The starting design is a 126-residue nanobody that sits against the strands of a transporter associated domain-containing protein from Rhodobacterales. All structures are modelled, and every effect on binding comes from a calculation, not from an experiment.

Target: MLVNFYTPREDDHELILATRLDILGALPRVGDEIHIDDFQGVVSVVRWRIKDEKRLVAVMVDERSLD

Starting nanobody: QVQLVESGGGLVQAGGSLRLSCAASGRTSSIDVMGWFRQAPGKEREIVGAILLLDDYTYYADSVRGRVTISRDYAQNTVYLQMNSLKPEDTAVYYCAAIRDFVNNRFYLKEMYDYWGQGTQVTVSS

Computed backbone of the complex, before any changes:
Amino acid sequence: MLVNFYTPREDDHELILATRLDILGALPRVGDEIHIDDFQGVVSVVRWRIKDEKRLVAVMVDERSLD
Amino acid sequence: QVQLVESGGGLVQAGGSLRLSCAASGRTSSIDVMGWFRQAPGKEREIVGAILLLDDYTYYADSVRGRVTISRDYAQNTVYLQMNSLKPEDTAVYYCAAIRDFVNNRFYLKEMYDYWGQGTQVTVSS
């Protein structure tokens, strides 16, 4: 199952990471803090897409400075 | 294996429009990204844009943003590049490319692409 992390930008959204559930281990939940390399943020939406028996989870992350 | 065939190139006047097509055939079920690249004479091959096929996420290079649109036809395994407001600087050979089993975010790097088409020439006259 594909899991893609995106962050909103002014005109569109940016792909932060494309990955798979078996690599990630678990799906994030709304409110989780996310650190991917130098990117930091909080999960705002977890969106499921199901096409041709394939599954993608799009995780929207609001960029924030986390300490 | 995967085969990619571009079509729709040609000569067009500045300010005009052109639609390129990329038909994919073969073992396409694990193709996650389709990209469009171009190479002008004497320059490096550069990304024009890309589409992630499962969620239709699109990316466009700054040099073409607002003037191009990537779309696709699920039934035909075909991806399109609609180019508007063409400029002489858009003159190049345009290539379709694909990534199998994509992880990370580096779809803008030509080295990430596993399959390439032969290219189609686009010439924009002033």

Numbering is sequential along each chain and follows no antibody scheme. In CDR2, L54 rests on target L2, K54 and L56, D55 hydrogen-bonds to target Y6, and Y57 lies against target Y6, H13, E14 and L15. Binder L52, F102, N105 and F107 also gather around target L15. In CDR3, N104 and N105 hydrogen-bond to the target backbone at A18 and I16, respectively. Salt bridges join binder D56 to target K51 and binder R65 to target D12. Each mutant is compared with its parent, the best design up to that point.

D32I/Y57L gives a predicted loss of binding. In the parent, D32 of CDR1 only grazes target L2, whereas Y57 adds to its packing with hydrogen bonds to the backbone of target H13 and L15. Leucine has neither ring nor hydroxyl, making Y57L the likelier cause, although the mutant cannot be placed reliably on the target.

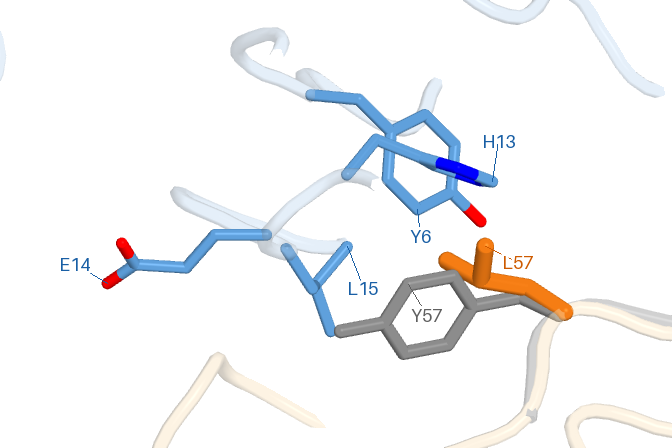
Y57L beside target Y6, H13, E14 and L15, with the old side chain in gray, the new one in orange and target residues in blue. The close-ups each come from a single predicted structure, whose polar contacts are dashed; a bond that most other predictions lack is treated as absent in the text.

With S29F/N104K, computed binding goes down. S29 in CDR1 and N104 in CDR3 use their backbones to hydrogen-bond to target K54 and A18, respectively. Such bonds can survive substitution, so the larger side chains may simply fit poorly, but there is no dependable pose to confirm this.

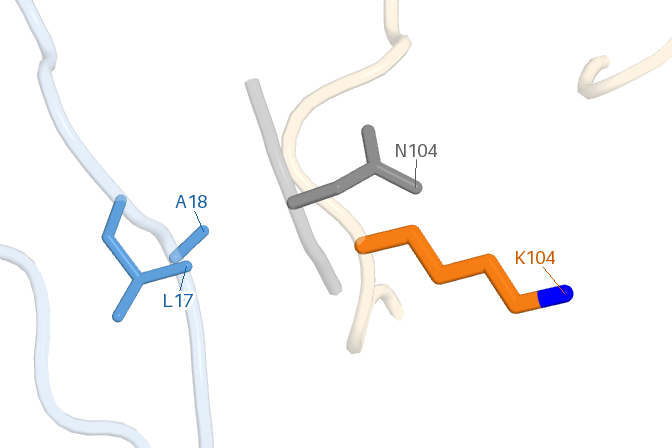
N104K near target L17 and A18.

L54I/N104S produces a large predicted gain and becomes the parent. I54 meets the same target L2, K54 and L56 as leucine, and S104 keeps the backbone bond to target A18. Elsewhere, binder V103 now packs against target T19 and the helix residue I23, while the S29 hydrogen bond and the D56 and R65 salt bridges disappear. A β-branched side chain at 54 or a smaller one at 104 may let the loops settle into better nonpolar packing, but their contributions cannot be separated.

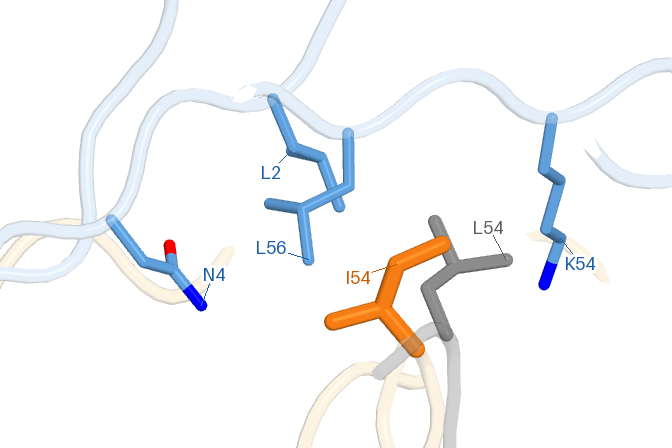
L54I among target L2, N4, K54 and L56.

For V103I/R106K/F107L, all in CDR3, computed binding goes up, and the three mutations are carried forward. I103 stays against target T19 and I23, where its extra carbon may fill the space better. K106 gives up arginine's marginal contact with target D37, and L107 only brushes target L15, which phenylalanine packs against in the parent. Binder Y57 also loses its bond to the backbone of target H13, so the contacts alone do not explain the gain.

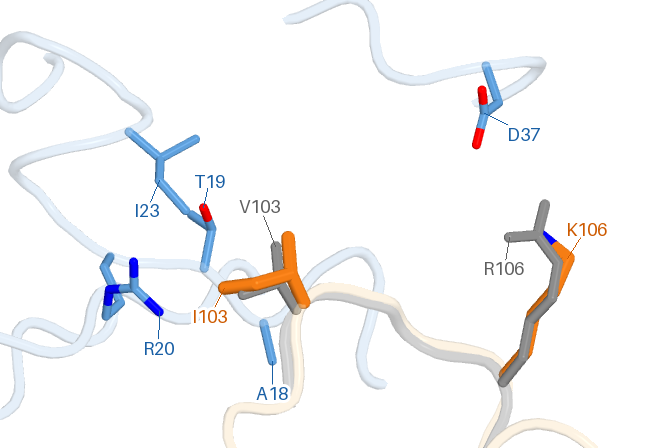
V103I and R106K with target A18, T19, R20, I23 and D37.

I54L/R100E/I103V brings a large predicted loss. The restored L54 and V103 touch the same target residues as the isoleucines, and CDR3 position 100 has no lasting target contact with either charge. Isoleucine may fit one or both sites more closely, or the charge reversal may disturb the loop; the contacts do not distinguish these explanations.

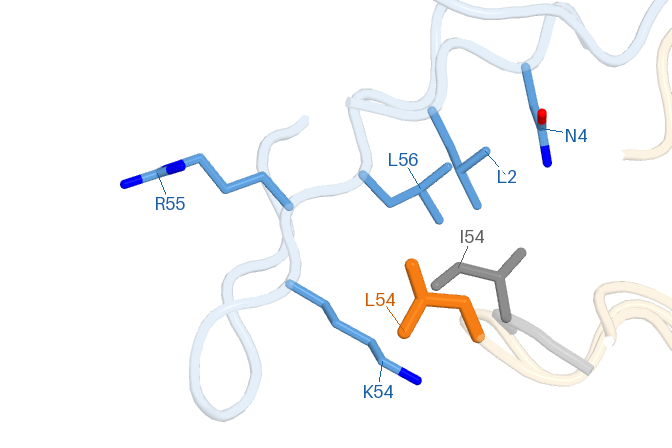
I54L with target L2, N4, K54, R55 and L56.

Under L52A/Y57S/S104G, computed binding falls steeply, and no reliable pose emerges. Shortening L52 and Y57 removes much of the CDR2 surface that covers target L15 in the parent. Glycine could still make the backbone bond to target A18, but may leave CDR3 too flexible.

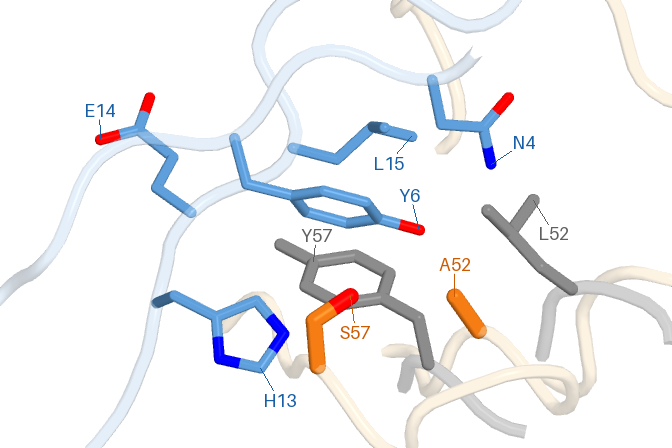
Y57S and L52A facing target N4, Y6, H13, E14 and L15.

D55A/Y57I also shows a large predicted loss. Both parent residues engage target Y6, D55 through a hydrogen bond and Y57 through packing. Alanine's side chain cannot accept that bond, and isoleucine lacks a flat aromatic face. CDR2 plausibly loses its hold here, though the mutant's placement is uncertain.

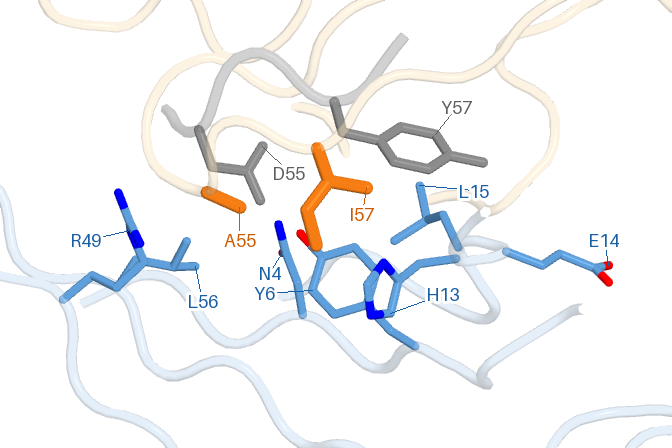
Y57I and D55A near target Y6, H13, E14, L15 and L56.

Y57F/I103L/N105V sends computed binding sharply down, with no trustworthy model of the complex. Phenylalanine and valine lack the polar groups with which Y57 and N105 can bond to the backbone of target L15 and I16. Leucine also alters the shape offered to target T19 and I23. Greasy side chains alone may not satisfy this strand, but no single mutation can be blamed.

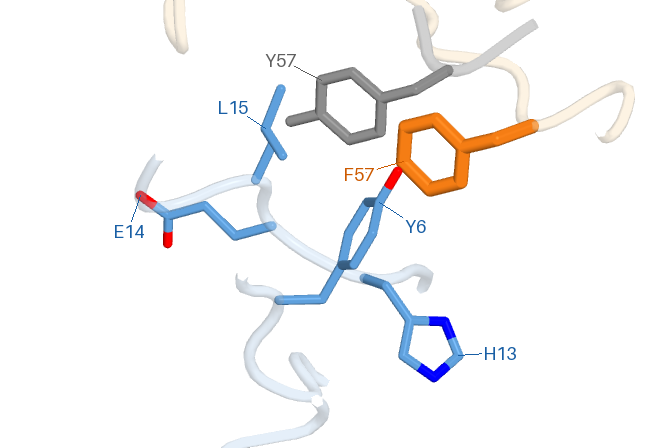
Y57F against target Y6, H13, E14 and L15.

The result for D55M/I103M/N105M is a large predicted loss. Flexible methionines replace the hydrogen-bonding partners of target Y6 and I16, as well as the branched side chain on target T19 and I23. The pose is unresolved, so the loss of these directional bonds is only a probable explanation.

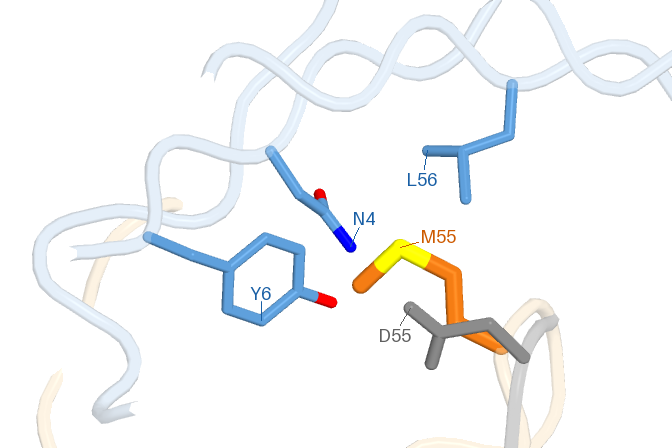
D55M beside target N4, Y6 and L56.

I31D/M112L yields a predicted gain and is the new parent. In CDR1, I31 has no persistent target contact, whereas D31 packs against target L2. CDR3 position 112 stays off the target before and after. Binder S30 now leans on target K54 and binder D101 forms a salt bridge with target R20, while L52 eases away from target L15. Aspartate is not an obvious partner for leucine, so the benefit may come indirectly, from loop adjustments caused by either mutation.

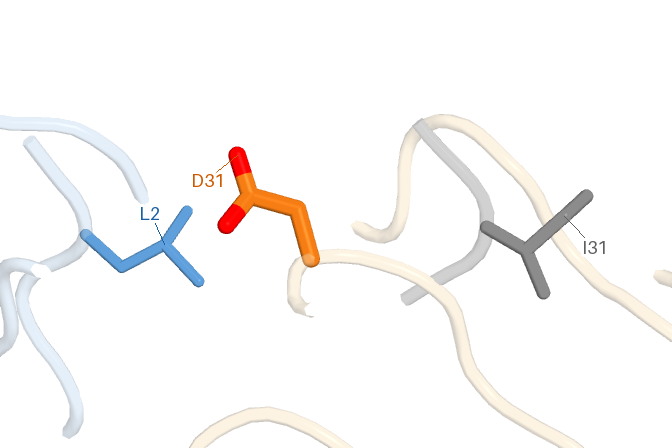
I31D next to target L2.

With D32W/D101Y, computed binding drops far below the parent's. Neither residue at position 32 holds a steady contact with the target, but Y101 only skims target R20, the salt-bridge partner of D101. Binder L52 regains its packing on target L15 without making up the difference. Losing the charge pair is the simplest reading, although the bulky tryptophan could also distort CDR1.

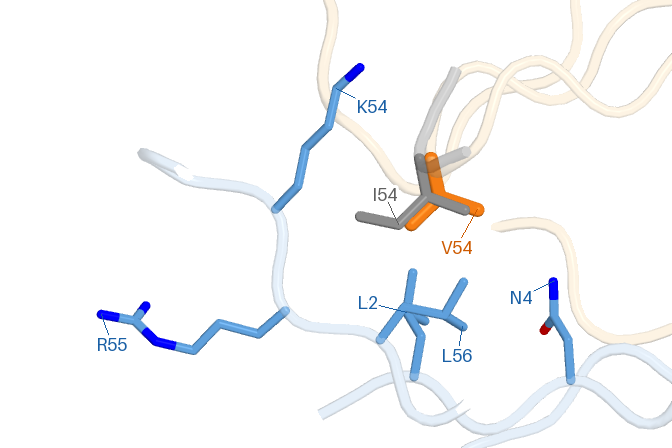
D101Y and D32W with target R20.

I54V/I103Y/L107F leads to a large predicted loss and an ill-defined pose. Valine keeps the branching of I54 but offers less surface to target L2, K54 and L56, and tyrosine may be too large for the site at target T19 and I23. Phenylalanine at 107 is a weaker suspect, since the starting design accommodates it against target L15.

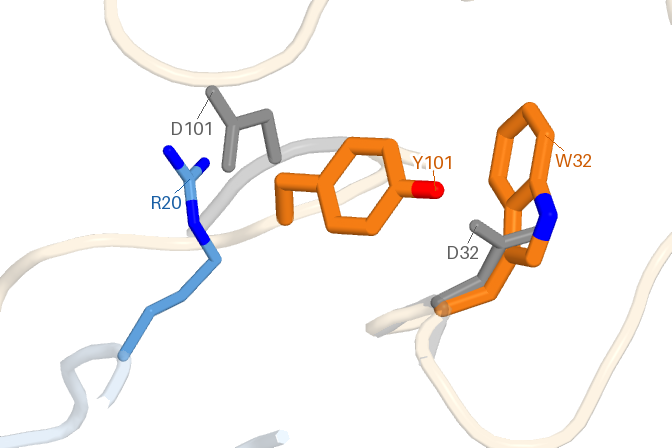
I54V among target L2, N4, K54, R55 and L56.

For L52I/D55N/Y57R, computed binding goes down by a wide margin. L52 is only in light contact with target N4, Y6 and L15 in this parent, so the other mutations may matter more. Asparagine removes the charge from the partner of target Y6, and arginine puts a flexible cation in place of the ring on target Y6 and L15. The mutant's own contacts cannot be assigned with confidence.

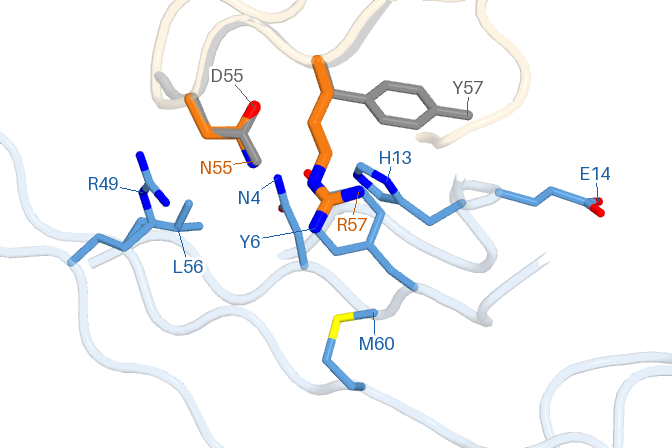
Y57R and D55N near target Y6, H13, E14, R49 and L56.

D55S/S104P/L107F carries a large predicted loss, again without a settled pose. Serine may be too short to reach target Y6 as D55 does. Proline restricts the backbone and has no amide hydrogen, either of which could break the pairing of position 104 with target A18. Restoring phenylalanine at 107, a former partner of target L15, does not compensate.

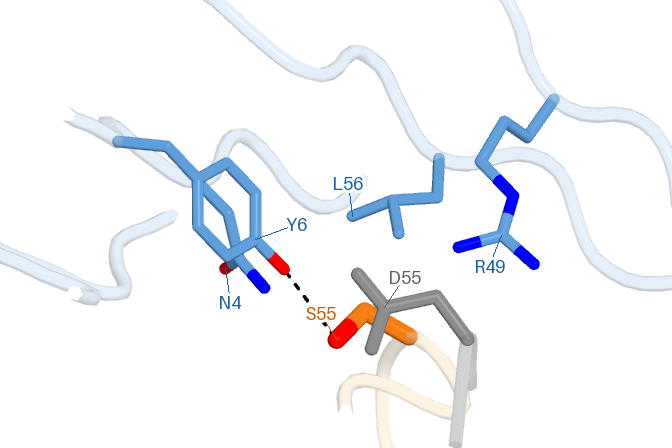
D55S with target N4, Y6, R49 and L56.

L53Y/I54N/F102I greatly lowers computed binding. Tyrosine adds bulk to a CDR2 position that scarcely reaches target K54, asparagine brings a polar amide to the site lined by target L2 and L56, and isoleucine removes the ring resting on target A18. Poorer nonpolar packing is a reasonable inference, though the complex is too uncertain to inspect.

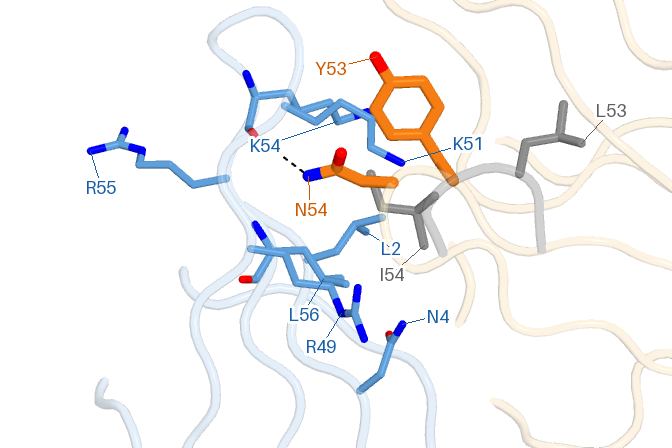
I54N and L53Y near target L2, N4, K51, K54 and L56.

I54Y/I103V/N105F registers a large predicted loss and cannot be positioned with confidence. Aromatic rings may crowd the sites that I54 occupies at target L2, K54 and L56 and that N105 occupies at target L15 and I16. Phenylalanine also lacks asparagine's hydrogen-bonding amide, and valine trims the side chain facing target T19 and I23.

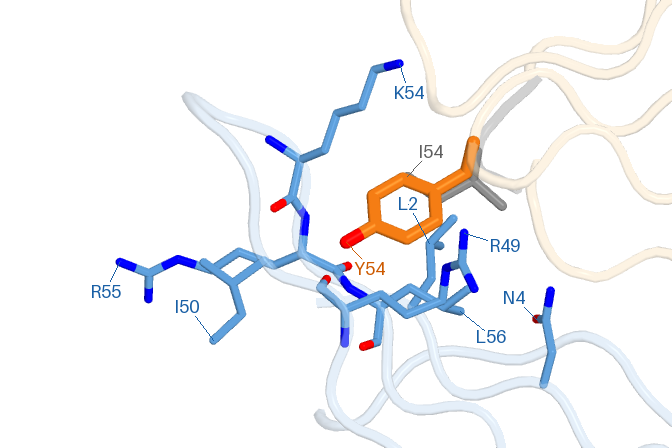
I54Y with target L2, N4, K54, R55 and L56.

The best design overall is I31D/L54I/V103I/N104S/R106K/F107L/M112L. It shows a large predicted gain over the starting nanobody, and its interface is modelled with moderate confidence.

Final nanobody: QVQLVESGGGLVQAGGSLRLSCAASGRTSSDDVMGWFRQAPGKEREIVGAILLIDDYTYYADSVRGRVTISRDYAQNTVYLQMNSLKPEDTAVYYCAAIRDFISNKLYLKELYDYWGQGTQVTVSS

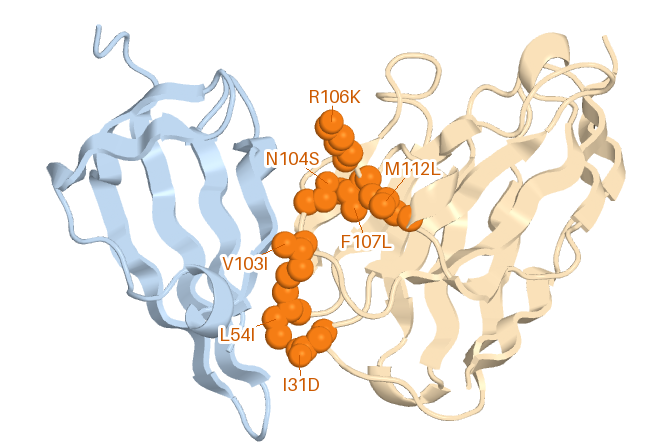
The whole final complex, with the target in pale blue, the binder in pale orange and side chains that differ from the start as orange spheres.

The predictions favor a binder that combines compact nonpolar packing with hydrogen bonds to the target's strand backbone. Isoleucine is the preferred residue among those tried at binder position 54, against target L2, K54 and L56, and at 103, against target T19 and I23. The favored polar contacts come from binder D55 to target Y6, from the aromatic Y57 to the backbone of target L15, and from the amide of N105 to the backbone of target I16. Around them, a small serine at 104 and the ring of F102 meet target A18, acidic D101 pairs with target R20, and S30 and D31 touch target K54 and L2.

The predictions disfavor every mutant that replaces binder D55, Y57, D101 or N105. They also argue against aromatic or smaller side chains at 54 and 103, a polar one at 54, and lysine, glycine or proline at 104. The starting salt bridges to target K51 and D12, by contrast, appear dispensable. Because every mutant combines several mutations, these preferences are inferred from recurring patterns and modelled contacts, not from isolated effects.